# Minibinder variants against a bacterial ABC transporter ATP-binding protein

The target is a bacterial ABC transporter ATP-binding protein.

Target sequence: MPAWLCSNAICSVRERSNPRGPRTMAPSISPAAGTDGVAARISDVVMEFQTTSGPVRGLDDVSLELREGEFLVLVGRSGSGKTTALNVLAGLHTATIGEVSVLAQPPVAARPQLGYMFARDALLPWRTALKNVEFGLEVRGFAKSERRALARDYLDLVSLKRFADNYPSQLSQGQRQRVALARTWAPSPKILLMDEPFSALDAQTRESLHEEFVRMWAADKKSVVFVTHDLNEAITLADRILVFKDGKIAKEFSIPFARPRDLVDITADRTARDIYHEIRQLLYQH

Starting binder: MSLMEQLIELDKKYSQILDGEITDKDEFRAVRKRAFEILPKVLDPKMKQIFVEEVIYRAEEKL

This is the structural model for those sequences.
């Protein structure tokens, strides 16, 4: 692919560029600061990619909000726009049109407070597990001894303290994803952006890592955007699901189940099955 | 020197810049030039962009 649009050519710092606060959720009601806070917002975003056949819209007039402490799941088929939306929030793509605000800032400015986790663990192969977990702490200026101690604590949290000195090539796939989870969490980000983080794992390993991730999230509620193609995973994790189709949001679902949830109970629940089938119809019907 | 050994050396230099142990701008520029030569050989585009944004630019700010 020739031209790369990752250069930061359009980065509005205008925190008031939304002309009317359509976020009118009860400004006159006795508001507690942050109770209806928006952690991230995409407004009227178009994302065009240059291809040999001309421009293609990866996002075609998409608007979404992530609320503080919310677990938002994006689902869709390959090429539907869900990963593009995540990358726009991450500042890895600059929106062609529209506005993007993350923690009331442009995405690139907010990046020190974001955690990004990929389907492939994306560990630095020249670093040990410990040094991989240190990565975000080091960039954020933690002193050497402090960041090392914290990184060990996070490796312990994911049950990998004994493998601290191992390189990624010496770890199983599941162990590498546990290191990636610890690395993502260690800098204490306010927002997690997760791109099919468990899709490459076998069923038992995925279930185990799900349980650890959910436990970590329950203890320290972060705002999450989670991209998946697995509808049962989506219904198990989400507060809301956005269904992406052809670069647009086709529908939104509010998930009614109390936490904690598990995959077995969700796959057997009639209401969850109804949601599953409705989403599936949206994805595979016209 | 193997590609992995070169990456380990590069990584050590960036850590030293981030920790304030290297403050020479010419040394930083040499390290940055080497990084742009090597990193595309081992990192996918997403991780390269993140490494550039989180490490290279933050190291630059320290200088």
């Amino acid at each position: 692919m020739p031209a790369w649009l990752c250069s930061n050519a359009i980065c509005s710092v205008r925190e008031r560029s939304n002309p009317r606060g359509p976020r009118t959720m009860a400004p006159s009601i006795s508001p507690a600061a942050g109770t209806d806070g928006v952690a991230a917002r995409i407004s009227d975003v178009v994302m065009e990619f240059q291809t040999t056949s001309g421009p293609v819209r990866g996002l075609d007039d998409v608007s979404l909000e992530l609320r503080e402490g919310e677990f938002l799941v994006l689902v869709g088929r390959s090429g539907s726009g869900k990963t593009t939306a995540l990358n726009v929030l991450a500042g890895l793509h600059t929106a062609t049109i529209g506005e993007v605000s993350v923690l009331a800032q442009p995405p690139v400015a907010a990046r020190p407070q974001l955690g990004y986790m990929f389907a492939r663990d994306a560990l630095l192969p020249w670093r040990t597990a410990l040094k991989n977990v240190e990565f975000g702490l080091e960039v954020r200026g933690f002193a050497k001894s402090e960041r090392r101690a914290l990184a060990r604590d996070y490796l312990d949290l994911v049950s990998l303290k004994r493998f601290a000195d191992n390189y990624p090539s010496q770890l199983s796939q599941g162990q590498r994803q546990r290191v990636a989870l610890a690395r993502t969490w260690a800098p204490s980000p306010k927002i997690l952006l997760m791109d099919e983080p468990f899709s490459a794992l076998d069923a038992q390993t995925r279930e185990s890592l799900h349980e650890e991730f959910v436990r970590m999230w329950a203890a320290d509620k972060k705002s999450v955007v989670f991209v998946t193609h697995d509808l049962n995973e989506a219904i198990t994790l989400a507060d809301r699901i956005l269904v992406f189709k052809d670069g647009k949001i086709a529908k939104e679902f509010s998930i009614p189940f109390a936490r904690p949830r598990d995959l077995v109970d969700i796959t057997a629940d009639r209401t969850a099955r109804d949601i599953y089938h409705e989403i599936r119809q949206l994805l595979y019907q016209h | 020197m193997s590609l992995m050994e070169q990456l380990i050396e590069l990584d050590k230099k960036y850590s030293q810049i981030l920790d304030g142990e290297i403050t020479d701008k010419d040394e930083f520029r040499a390290v940055r030039k080497r990084a742009f030569e090597i990193l595309p050989k081992v990192l996918d585009p997403k991780m390269k962009q993140i490494f550039v944004e989180e490490v290279i630019y933050r190291a630059e700010e320290k200088l």

All structures and outcomes here are computed, not measured, so real binding may differ.

## p.Ile8Thr and p.Phe51Tyr

Binder Ile8, in helix 1, grazes target Trp126, while Phe51, in helix 3, packs against target Phe135. The modelled interface improves, making this variant the template for further changes.

Thr8 still grazes Trp126, and Tyr51 now reaches target Leu124 and Trp126 as well as Phe135. That wider coverage may explain the gain, although neither change is tested alone.

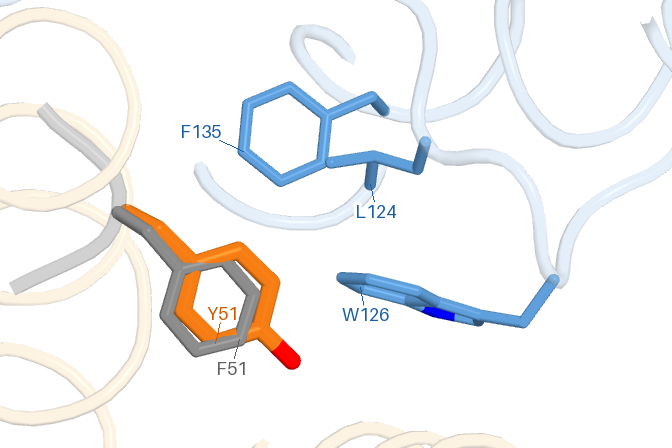
The p.Phe51Tyr change near Leu124, Trp126 and Phe135, with the old side chain gray, the new one orange and target residues blue. These views use one predicted model apiece and draw its polar contacts as dashes; the text follows the consensus of the predictions, so the two can differ.

## p.Leu7Ala

Binder Leu7 rests against target Trp126. Shortening it is predicted to be beneficial, and Ala7 joins the template.

Alanine keeps the contact, so a methyl group may be all that fits comfortably beside the indole ring.

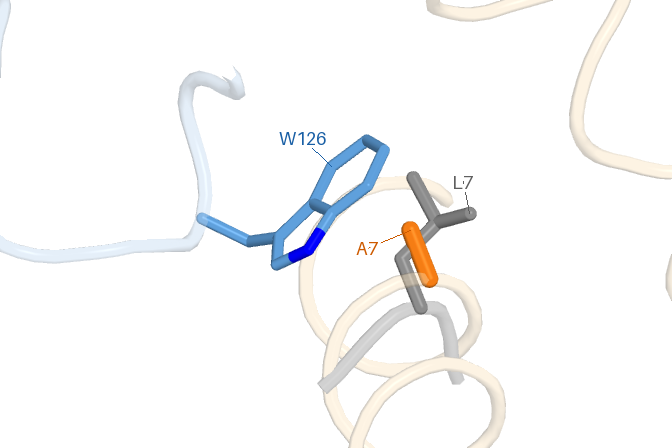
The p.Leu7Ala change beside target Trp126.

## p.Met4Phe and p.Ala7Ile

In helix 1, binder Met4 covers target Pro125 and Trp126, and Ala7 also meets Trp126. The modelled interface deteriorates, so the template stays.

Both replacements touch Trp126, but Phe4 misses Pro125. A rigid ring may follow this loop less well than flexible methionine, or Ile7 may crowd it.

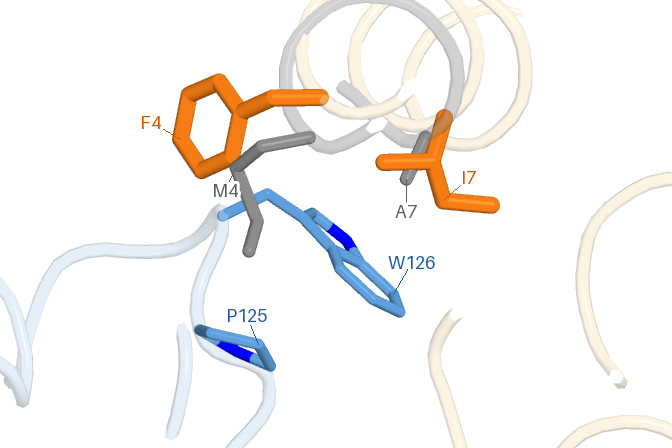
The p.Met4Phe and p.Ala7Ile changes near target Pro125 and Trp126.

## p.Thr8Ile, p.Glu21Lys, p.Asp44Lys and p.Tyr51Phe

Binder Thr8 brushes target Trp126, and Tyr51 packs on target Leu124 and Phe135. In the binder's loops, Glu21 pairs with target Lys144 and Asp44 skims target Asp121. The combination is predicted to be strongly deleterious and is dropped.

Ile8 packs on Trp126, Lys44 still skims Asp121, and Phe51 keeps both partners. Lys21, however, has no stable contact. Reversing the charge opposite Lys144 is a plausible cause, though the variant also undoes the first pair of changes.

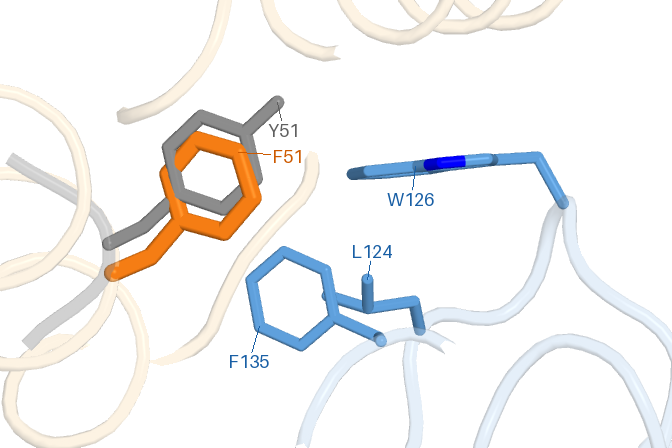
The p.Tyr51Phe change near target Leu124, Trp126 and Phe135.

## p.Asp19Glu, p.Leu43Met, p.Met47Ile and p.Gln49His

Binder Asp19 forms a salt bridge with target Arg147. Leu43 contacts target Leu124 and Trp126, Met47 target Leu124 and Phe135, and Gln49 target Leu92. Here the modelled interface deteriorates sharply, and nothing is kept.

Glu19 and His49 retain their partners, but Met43 loses Leu124, and Ile47 trades Phe135 for target Ala122. The Glu21 bridge to target Lys144 also disappears. Disturbed hydrophobic packing may have loosened the wider fit.

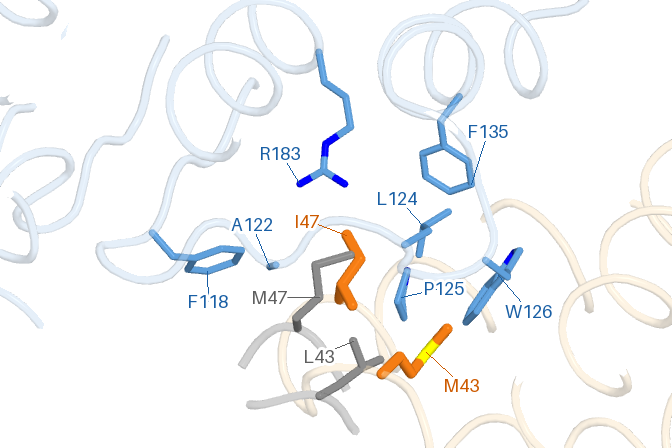
The p.Met47Ile and p.Leu43Met changes near target Ala122, Leu124, Trp126 and Phe135.

## p.Gln49Arg and p.Tyr51Phe

Binder Gln49 lies against target Leu92, and Tyr51 against target Leu124 and Phe135. This pair is predicted to be harmful and is set aside.

Arg49 adds a hydrogen bond to the Leu92 backbone, while Phe51 keeps only Phe135. The result fits a preference for tyrosine at 51, although arginine could share the blame.

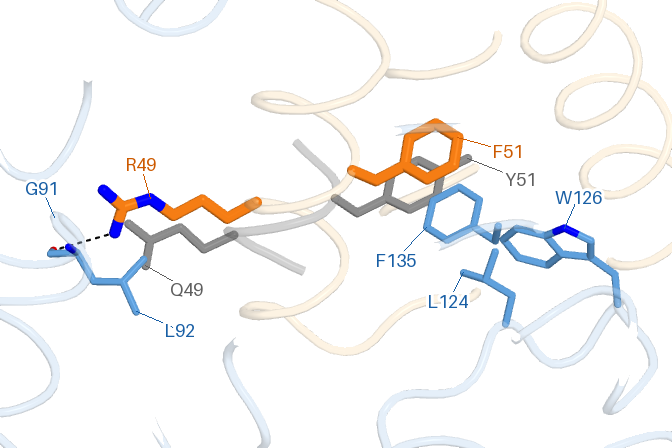
The p.Gln49Arg and p.Tyr51Phe changes near target Leu92, Leu124 and Phe135.

## p.Asp11Glu and p.Glu53Gly

Binder Asp11 packs on and hydrogen-bonds to target Trp126 while pairing with target Arg127. Glu53 forms a salt bridge with target Arg111. A large deterioration of the modelled interface follows, leaving the template unchanged.

Glu11 preserves its contacts, but Gly53 only grazes Arg111. The binder shifts, and its Asp19 and Glu21 lose their bridges to target Arg147 and Lys144. The longer acid may displace helix 1, or glycine may destabilize helix 3.

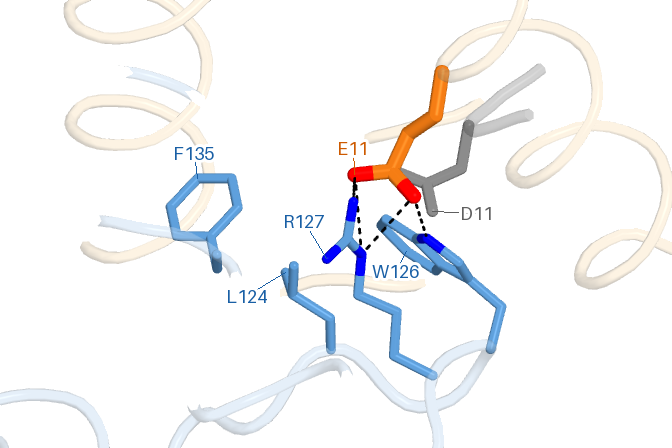
The p.Asp11Glu change near target Trp126 and Arg127.

## p.Glu21Asp, p.Tyr51Asp, p.Glu53Asp and p.Arg58Phe

Binder Glu21 and Glu53 pair with target Lys144 and Arg111, respectively. Tyr51 covers target Leu124 and Phe135, while Arg58 packs on target Val139 and hydrogen-bonds to its backbone. These changes are predicted to be very harmful and are discarded.

No reliable binding arrangement emerges. Putting a charged aspartate against the hydrophobic patch is one likely problem, but the changes cannot be separated.

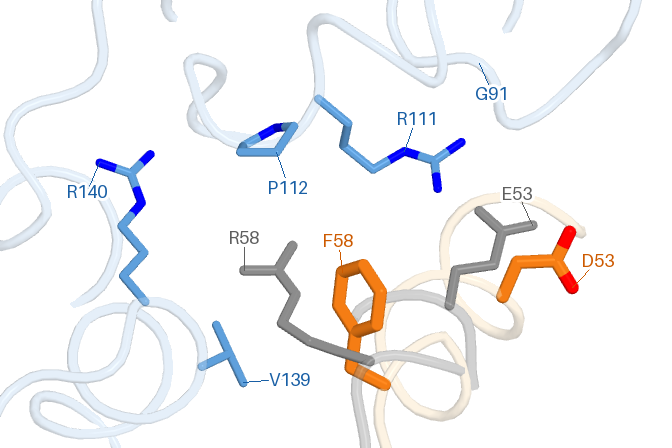
The p.Arg58Phe and p.Glu53Asp changes near target Arg111 and Val139, with the variant superimposed on the template's pose.

## p.Ala7Glu

Binder Ala7 sits against target Trp126. Glutamate is predicted to be severely deleterious, so alanine remains.

The binder can no longer be placed with confidence. Added bulk and charge probably both suit this nonpolar contact poorly.

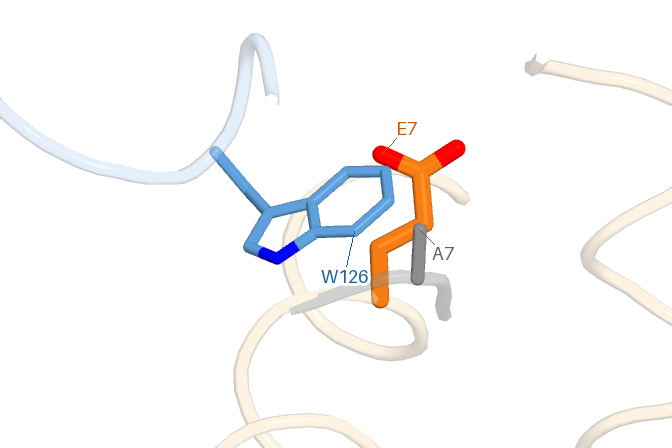
The p.Ala7Glu change beside target Trp126.

## p.Ser15Asn and p.Val42Thr

Binder Ser15 hydrogen-bonds to target Glu138, and Val42, in helix 2, packs on target Trp126. The modelled interface deteriorates greatly, and neither change is retained.

The binder's position becomes uncertain. Threonine may put an unwelcome hydroxyl beside the tryptophan, or asparagine may spoil the hydrogen-bond geometry.

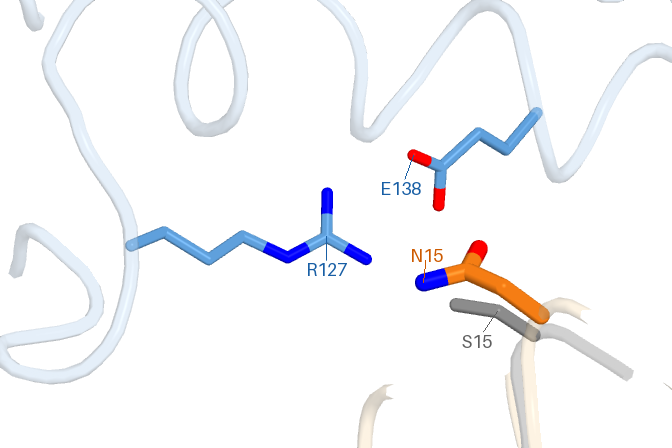
The p.Ser15Asn change near target Arg127 and Glu138.

## p.Asp44Ser, p.Glu53Leu, p.Glu54Asp and p.Arg58Lys

Binder Asp44 skims target Asp121. Glu53 bridges to target Arg111, Glu54 packs against that same arginine, and Arg58 holds target Val139 through packing and a backbone hydrogen bond. The modelled interface improves substantially, and all four changes enter the template.

Leu53 now packs on Arg111, while Asp54 takes over the salt bridge and touches Val139. Lys58 only brushes target Pro112 and Val139, and Ser44 still skims Asp121. Binder Lys46 and Ile50 also gain contact with target Tyr116. Engaging both the aliphatic stem and the charged tip of Arg111 may seat helix 3 better, though no single change can be credited.

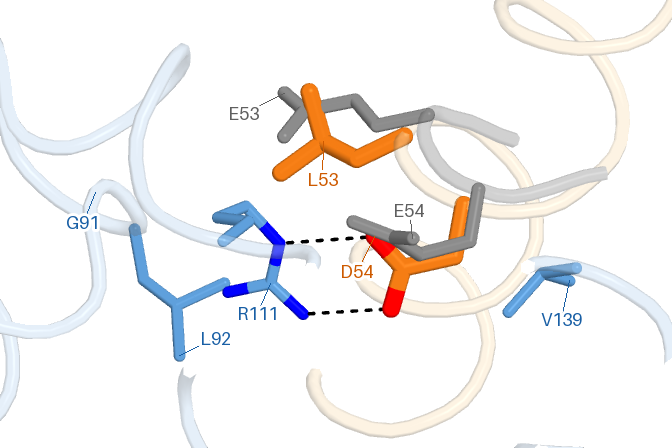
The p.Glu54Asp and p.Glu53Leu changes near target Arg111 and Val139.

## p.Leu39Asn, p.Ser44Leu, p.Lys46Gln and p.Tyr51His

Binder Leu39 and Ser44 lightly touch target Trp126 and Asp121, respectively. Lys46 hydrogen-bonds to target Tyr116, packs on it and Phe118, and pairs with target Asp195. Tyr51 covers target Leu124 and Phe135. The set is predicted to be highly harmful and is left behind.

No dependable complex is predicted. Glutamine cannot form the salt bridge, and the more polar residues at 39 and 51 may weaken packing.

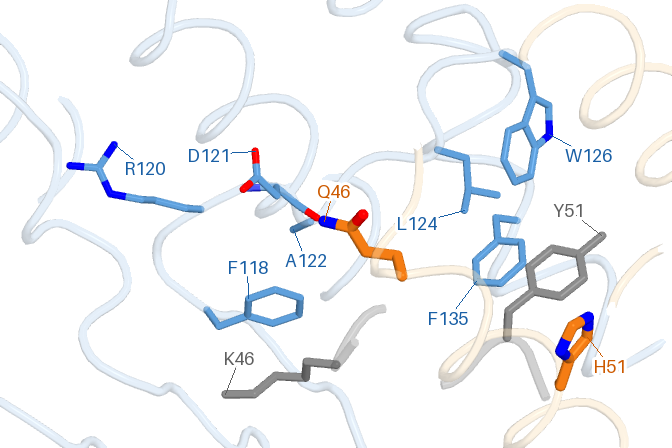
The p.Lys46Gln and p.Tyr51His changes near target Phe118, Leu124 and Phe135, with the variant superimposed on the template's pose.

## p.Ala7Leu, p.Ser44Asp, p.Lys46Pro and p.Met47Ile

Binder Ala7 meets target Trp126, and Ser44 grazes target Asp121. Lys46 engages target Tyr116, Phe118 and Asp195, while Met47 spans target Phe118, Ala122 and Leu124. With these replacements the modelled interface deteriorates markedly, so the template stands.

Leu7 still meets Trp126, but Asp44 has no lasting contact, Pro46 keeps only Phe118, and Ile47 merely brushes Ala122. Losing the lysine's charge and the methionine's reach probably undermines the start of helix 3.

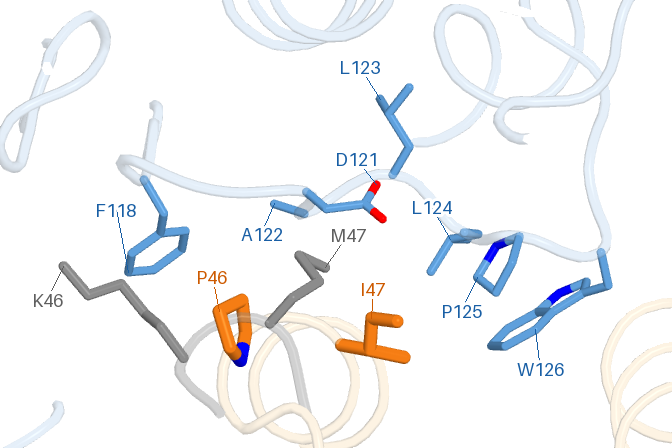
The p.Met47Ile and p.Lys46Pro changes near target Phe118, Ala122 and Leu124.

## p.Ser15Arg

Binder Ser15 hydrogen-bonds to target Arg127 and Glu138. Arginine is predicted to be neutral, and the template keeps serine.

Arg15 gives up those bonds, packs on Glu138 and approaches the like-charged target Arg147. The new packing may offset the costs, suggesting that serine's hydrogen bonds are dispensable.

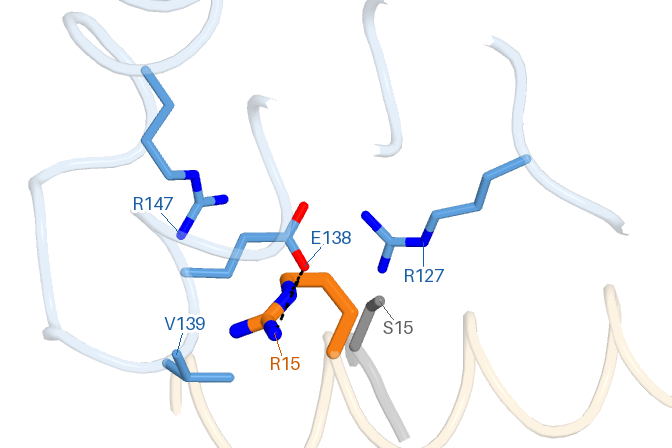
The p.Ser15Arg change near target Arg127, Glu138 and Arg147.

## p.Leu10Ile and p.Lys48Met

Neither binder Leu10, in helix 1, nor Lys48, in helix 3, has a consistent target contact. Changing both is predicted to be helpful, and the variant becomes the template.

The replacements make no consistent contact either, and binder Leu43 loses its packing on target Leu124. The contacts do not explain this gain.

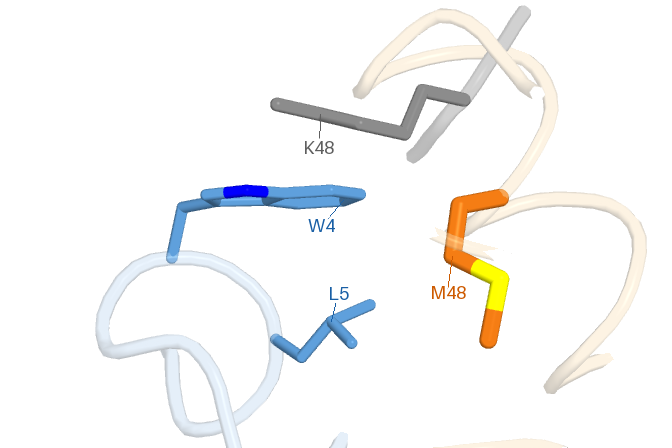
The p.Lys48Met change, drawn with target Trp4 and Leu5.

## The resulting binder and what the target favors

The last variant is the best overall, with a confidently modelled interface predicted to be much better than the starting one. It carries p.Leu7Ala, p.Ile8Thr, p.Leu10Ile, p.Asp44Ser, p.Lys48Met, p.Phe51Tyr, p.Glu53Leu, p.Glu54Asp and p.Arg58Lys.

Final binder: MSLMEQATEIDKKYSQILDGEITDKDEFRAVRKRAFEILPKVLSPKMMQIYVLDVIYKAEEKL

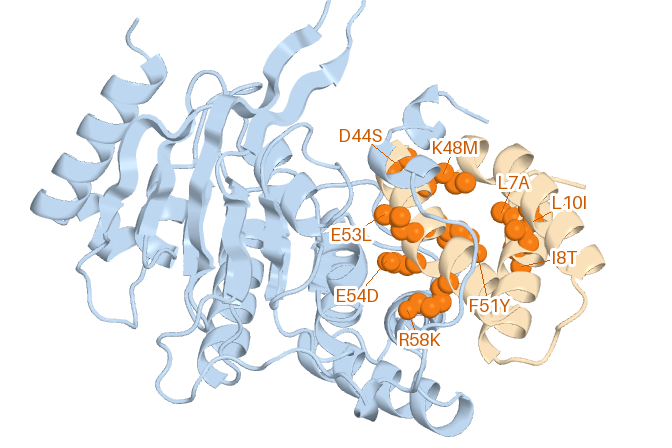
The final complex, with the target pale blue, the binder pale orange and side chains that differ from the start as orange spheres.

The predictions favor a nonpolar cradle for target Trp126, built from binder Met4, a small Ala7, Leu39, Val42 and Leu43. On helix 3, they favor flexible Met47 and aromatic Tyr51, which with Ile50 and Val55 cover the target patch around Phe118, Leu124 and Phe135.

Around this core, the preferred designs match the target's charges: binder Asp11 with Arg127, Asp19 with Arg147, Glu21 with Lys144, and Lys46 with Asp195. Target Arg111 appears well served by a hydrophobic side chain at binder position 53 and a short acid at 54.

The clearest thing to avoid is bulk or charge at binder position 7. With less certainty, because they come in combinations, the predictions also disfavor isoleucine at 47, replacing Tyr51 or Lys46, glycine at 53 and a positive charge at 21.